Interviewer: The target is an HTH merR-type domain-containing protein from Desulfobacterales.

Target sequence: MNIQDYSIGDTAKFSGASMKQIRNWEAKGYIPTADRVVSGDRSYRRFNLKQLELITSIKNLLDEGYTLPAAAEKAASEMR

Starting minibinder: STIREEVEEYARTARRIIDLILKRLVRKGAISRSEAERLRREFGSMLSDLEREGERAQAELEAAQ

Designer: Every structure and outcome here is a computed prediction, plausible but unconfirmed by measurement.

Interviewer: What do V7F and K23R do to the binder?

Designer: Val7 and Lys23 sit in its first helix, with no assignable contacts because the starting design has no reliable placement on the target. The pair is predicted to be tolerated, without gain. The mutant is equally hard to place, and the start remains the running best.

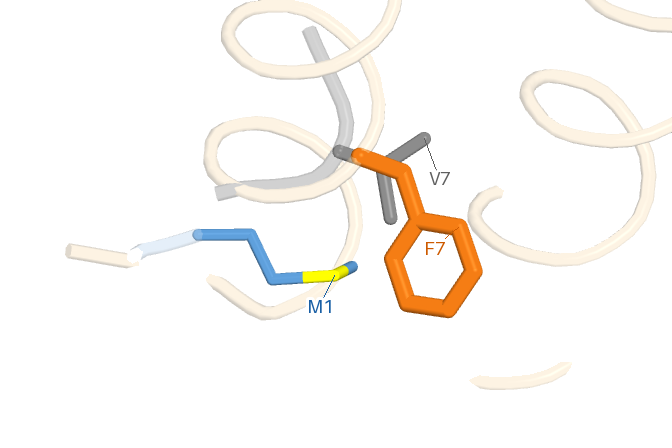
V7F is shown with target Met1, with the old side chain gray, the new one orange and the target blue. Dashes in these pictures mark polar contacts in a single prediction; a bond that most other predictions lack is treated as absent in the text.

Interviewer: What about I17V?

Designer: Ile17, also in the first helix, has no defined partners either. The modelled interface improves greatly, making this the running best. The binder now takes a definite position, with Val17 against target Leu49, Leu52 and Glu53. Valine keeps isoleucine's branched, hydrophobic character with one carbon fewer, which probably lets the helix settle closer to this patch.

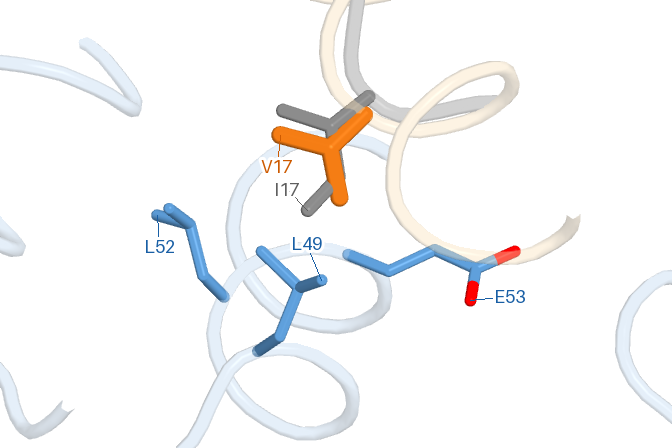
I17V is shown with target Leu49, Leu52 and Glu53.

Interviewer: And adding S1P, L25D and S48D?

Designer: Ser1 is at the binder's tip, Leu25 in the first helix and Ser48 in the second, none in lasting contact with the target. The combination is predicted to be advantageous and is carried forward. The new residues make no stable contacts either, but binder Arg27 gains a salt bridge to target Glu64. The effect seems indirect, and no single change can take the credit.

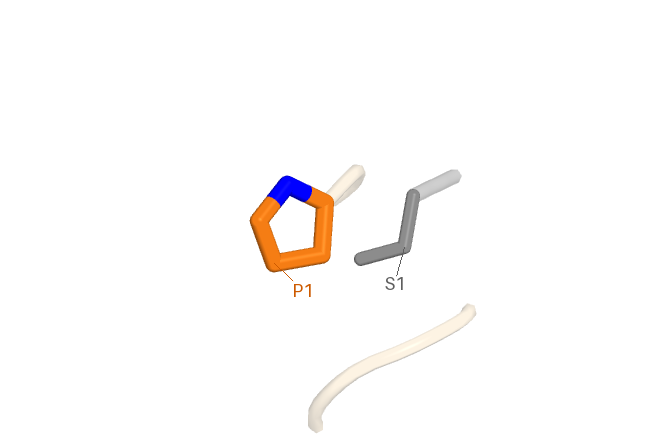
S1P is shown, with no target residue near enough to draw.

Interviewer: How do I21F and R41Q fare?

Designer: Binder Ile21 only grazes target Phe14 and Thr56, while Arg41, in the second helix, has no steady partner. The modelled interface improves, and both changes join the running best. Phe21 rests fully against those two target residues, so its larger ring plausibly fills space that isoleucine leaves open, though R41Q may contribute. Binder Arg27 trades its salt bridge for a hydrogen bond to the backbone of target Asp63. Binder Tyr10 also loses target Ile3, and Val17 loses target Leu52.

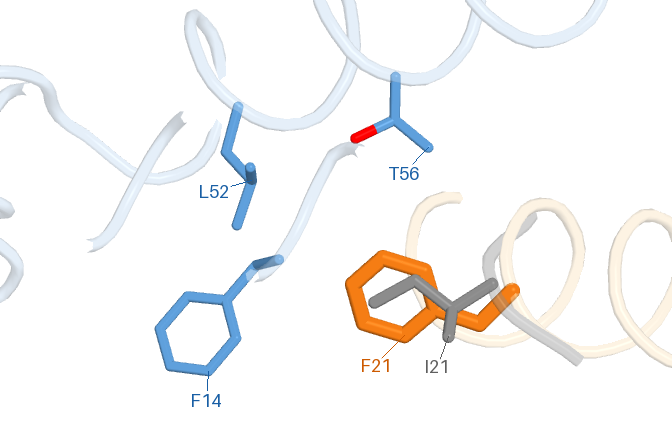
I21F is shown with target Phe14, Leu52 and Thr56.

Interviewer: What happens with E9D, V17K and L20K?

Designer: Binder Glu9 forms a salt bridge with target Lys50, and Val17 touches target Leu49 and Glu53. Leu20 lies against target Glu53, Thr56 and Ser57, its backbone hydrogen-bonded to target Asn60. The mutant is predicted to be severely damaging and is dropped. It has no dependable placement, probably because burying charged lysines at two hydrophobic positions is costly. The shorter aspartate may also struggle to reach its partner.

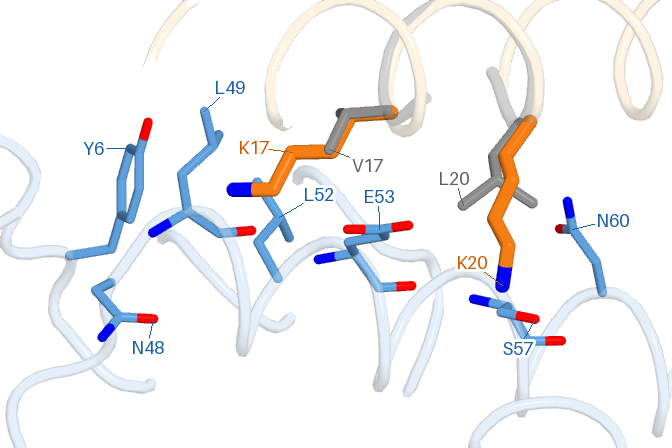
L20K and V17K are overlaid on the earlier pose, near target Leu49, Leu52, Glu53, Ser57 and Asn60.

Interviewer: And E9W with L20Y?

Designer: These replace the same salt-bridging glutamate and the leucine beside target Thr56. The modelled interface deteriorates sharply, so neither is kept. No clear binding arrangement remains. Tryptophan cannot pair with a lysine as glutamate does, and tyrosine may be too bulky for the leucine's place.

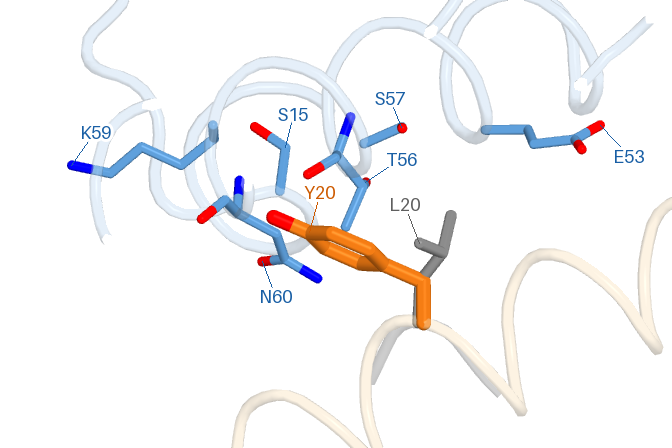
L20Y is overlaid on the earlier pose, near target Glu53, Thr56, Ser57 and Asn60.

Interviewer: What do R4A and E60A do?

Designer: Arg4, in the binder's first helix, and Glu60, in its second, have no persistent target contacts. This pair is predicted to be advantageous and enters the running best. The alanines have none either, so contacts do not explain the gain. Alanine's preference for helices might steady the fold.

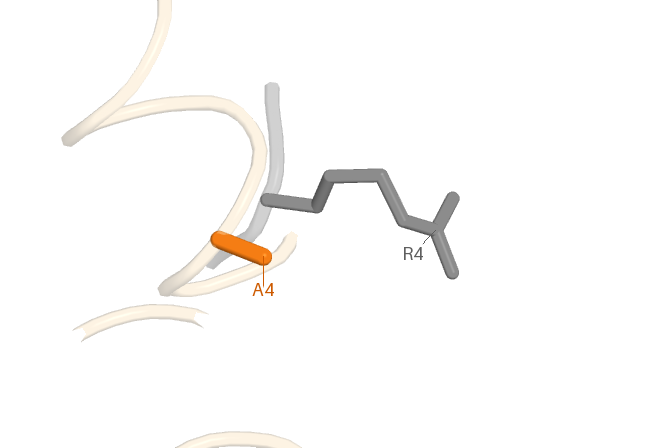
R4A is shown, with no target residue within drawing distance.

Interviewer: How about A14L and R27Y?

Designer: Binder Ala14 just brushes target Leu49. Arg27 hydrogen-bonds to the backbone of target Asp63 and leans on target Glu64. Together the changes are predicted to be highly damaging, and the running best stands. The binder loses its defined position. Leucine may crowd a close approach, while tyrosine gives up a positive charge beside two acidic residues.

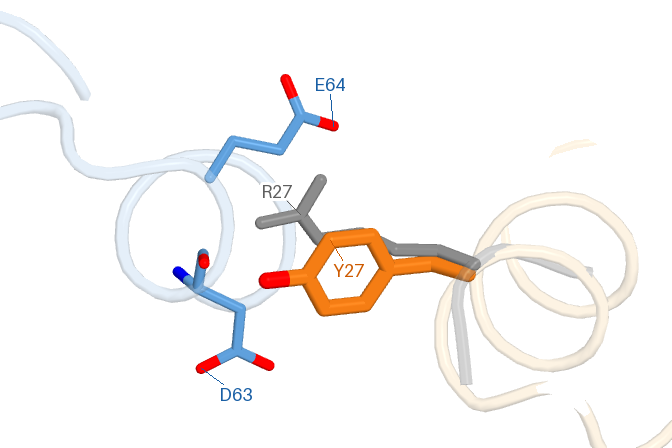
R27Y is overlaid on the earlier pose, beside target Asp63 and Glu64.

Interviewer: What follows from E9Q, T13P and R27K?

Designer: Binder Thr13 sits against target Leu49 and Lys50, a turn from the Glu9 salt bridge, while Arg27 meets target Asp63 and Glu64. The modelled interface deteriorates badly, and the mutant is set aside. It cannot be placed reliably. Proline is a natural suspect because it disrupts a helix's backbone hydrogen bonds, but glutamine also removes a charge, and lysine lacks arginine's broad hydrogen-bonding group.

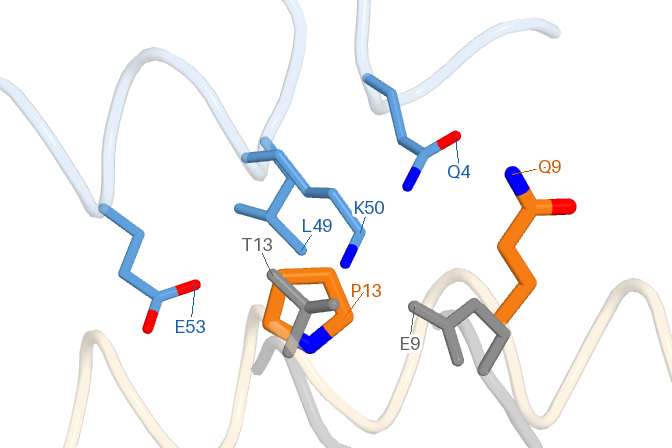
T13P and E9Q are overlaid on the earlier pose, with target Gln4, Leu49, Lys50 and Glu53.

Interviewer: And Y10V with R16Y?

Designer: Binder Tyr10 contacts target Gln4 and Leu49. Arg16 lies against target Glu53, though close to the like charge of target Lys50. The pair is predicted to be very damaging and is not retained. No trustworthy pose emerges. Any relief of charge repulsion is apparently outweighed by losing the ring at position 10, replacing the arginine beside a glutamate, or both.

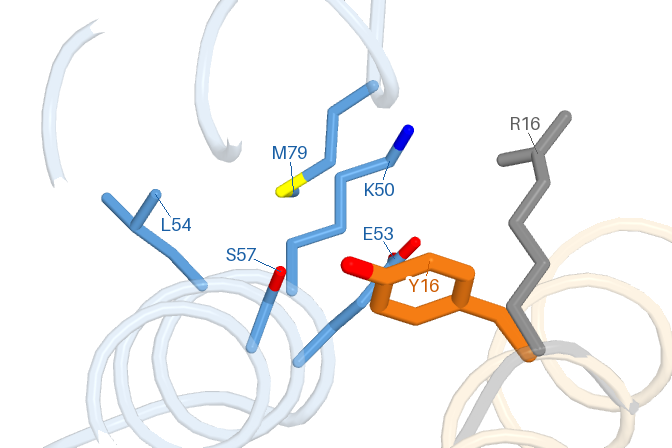
R16Y is overlaid on the earlier pose, near target Lys50, Glu53, Leu54 and Ser57.

Interviewer: What about K23G and R27H?

Designer: Binder Lys23 has no steady target partner, but sits a turn from Arg27, which reaches target Asp63 and Glu64. Here the modelled interface deteriorates greatly, leaving the running best unchanged. The mutant's placement is uncertain. Glycine may loosen the helix, and histidine is shorter than arginine and mostly uncharged.

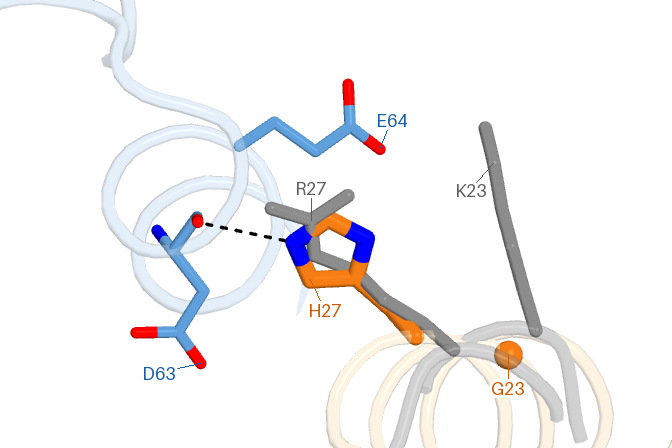
R27H and K23G are shown with target Asp63 and Glu64.

Interviewer: How does the mutant with Y10N, L20H and R27E do?

Designer: Those binder residues span the site: Tyr10 at target Gln4 and Leu49, Leu20 around target Thr56, and Arg27 at target Asp63 and Glu64. Replacing them this way is predicted to be severely damaging, so nothing carries forward. The binder finds no settled position. Polar groups probably pack poorly at 10 and 20, and glutamate at 27 would face the target's own negative charges.

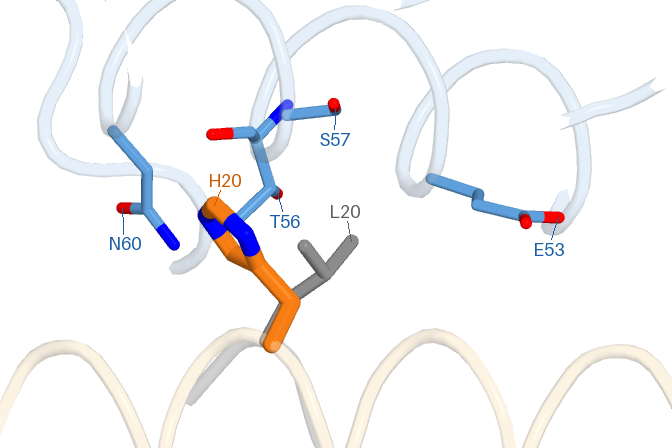
L20H is overlaid on the earlier pose, with target Glu53, Thr56, Ser57 and Asn60.

Interviewer: And R24I with R27N?

Designer: Both binder arginines hydrogen-bond to the target's backbone, Arg24 at Phe14 and Ser15, and Arg27 at Asp63. The modelled interface deteriorates steeply, and the arginines stay. The mutant has no convincing pose. Isoleucine's side chain cannot donate a hydrogen bond, and asparagine's may not reach far enough.

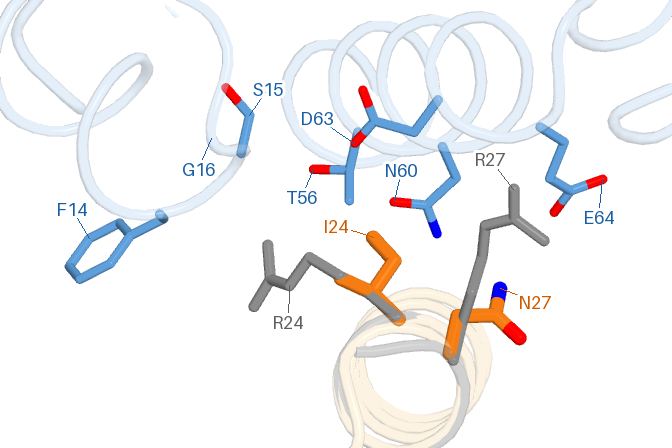
R27N and R24I are overlaid on the earlier pose, near target Phe14, Ser15, Asp63 and Glu64.

Interviewer: What do L20T and R27T do?

Designer: Binder Leu20 covers target Glu53, Thr56 and Ser57, with Arg27 farther along the same target helix. The threonines are predicted to be strongly damaging and are discarded. Placement again becomes unreliable. Threonine is short and less suited to helices, so it could weaken both the contacts and the helix carrying them.

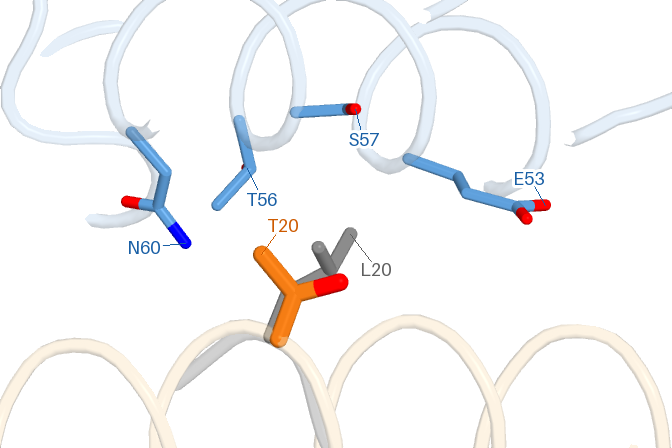
L20T is overlaid on the earlier pose, with target Glu53, Thr56, Ser57 and Asn60.

Interviewer: What about K23N alone?

Designer: Binder Lys23 makes no lasting contact with the target. The modelled interface deteriorates greatly, so lysine stays. This mutant keeps a defined pose, with Asn23 also lacking a partner. Binder Arg24 gains contact with target Asn60, but Arg27 loses its hydrogen bond to target Asp63. Asparagine, like glycine, removes a positive charge and favors helices less than lysine or arginine does, and either effect might unsettle this region. It also means that R27H cannot simply be blamed for the result with K23G.

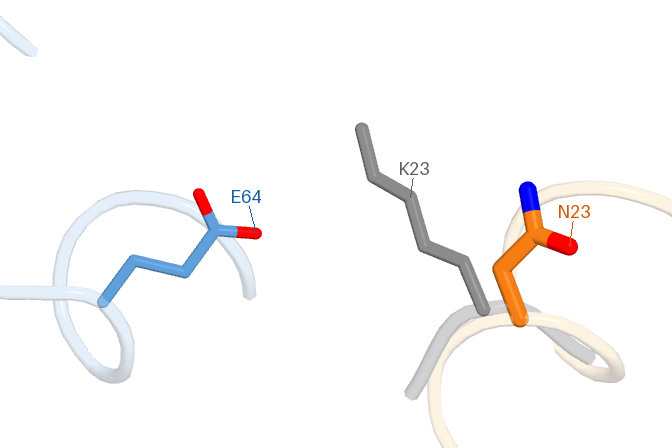
K23N is shown with target Glu64.

Interviewer: How do R24Y and R27M fare?

Designer: They replace the binder arginines bonded to the backbone of target Phe14, Ser15 and Asp63. The pair is predicted to be highly damaging, and the running best holds. No reliable arrangement is found. Both replacements are sizeable, suggesting that bulk cannot substitute for arginine's charge and hydrogen bonding at one or both positions.

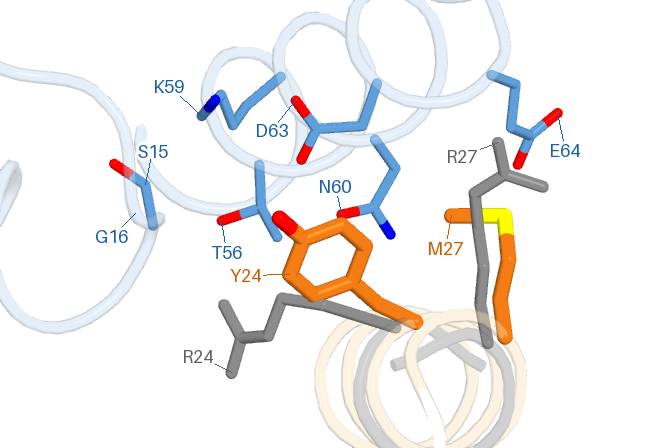
R24Y and R27M are overlaid on the earlier pose, near target Ser15, Asn60, Asp63 and Glu64.

Interviewer: And A4K, F21I and A60E?

Designer: Binder Ala4 and Ala60 have no steady target contacts, while Phe21 rests on target Phe14 and Thr56. The modelled interface deteriorates, and the mutant is not kept. Ile21 only skims those residues, Lys4 and Glu60 find no partners, and binder Val17 regains target Leu52. This fits a preference for the ring at 21, although losing the alanines could also account for it.

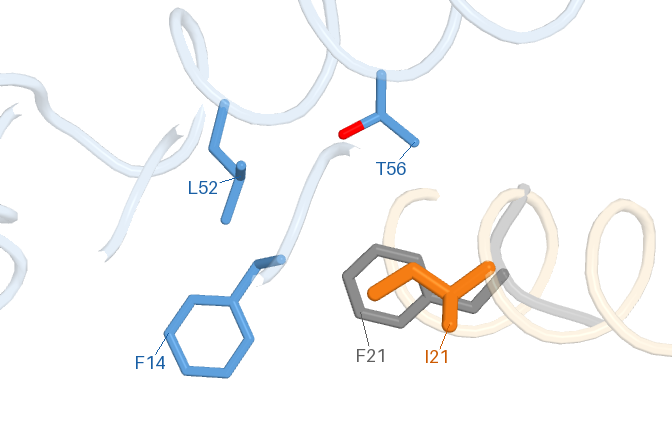
F21I is shown with target Phe14, Leu52 and Thr56.

Interviewer: Which design is best overall?

Designer: The one carrying S1P, R4A, I17V, I21F, L25D, R41Q, S48D and E60A. Its modelled interface improves greatly over the start and is predicted with confidence.

Final sequence: PTIAEEVEEYARTARRVIDLFLKRDVRKGAISRSEAERLRQEFGSMLDDLEREGERAQAALEAAQ

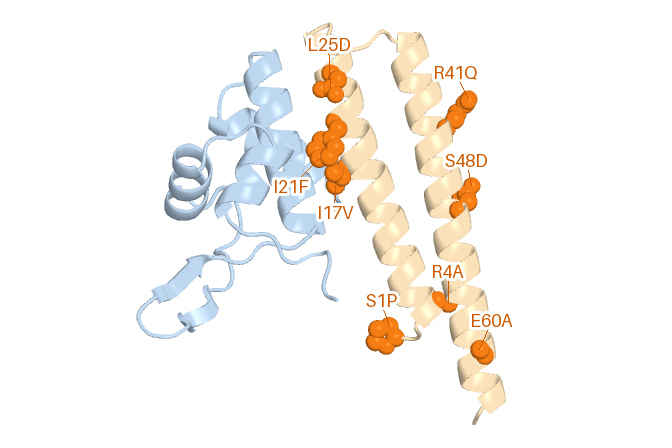
The final complex is shown with the target pale blue, the binder pale orange and side chains that differ from the start as orange spheres.

Interviewer: What does this target want from a binder?

Designer: The predictions favor one helix with a hydrophobic middle and charged residues on either side. The clearest preference is valine over isoleucine at binder position 17, against target Leu49 and Glu53. Nearby, they favor leucine at 20 against target Glu53, Thr56 and Ser57, and phenylalanine at 21 against target Phe14 and Thr56.

On one side, binder Glu9 pairs with target Lys50, Tyr10 and Thr13 cover target Leu49, and Arg16 meets target Glu53. On the other, binder Arg24 and Arg27 provide long, positive hydrogen-bond donors for the target's backbone at Phe14, Ser15 and Asp63. Among these interface positions, only 17 is changed alone, so the other preferences are less certain.

The predictions also favor keeping binder Lys23, despite its lack of direct contact. They argue against charged or polar residues at 17 and 20, extra bulk at 14 and 20, removing the arginines at 24 and 27, and helix-weakening residues along the binding helix.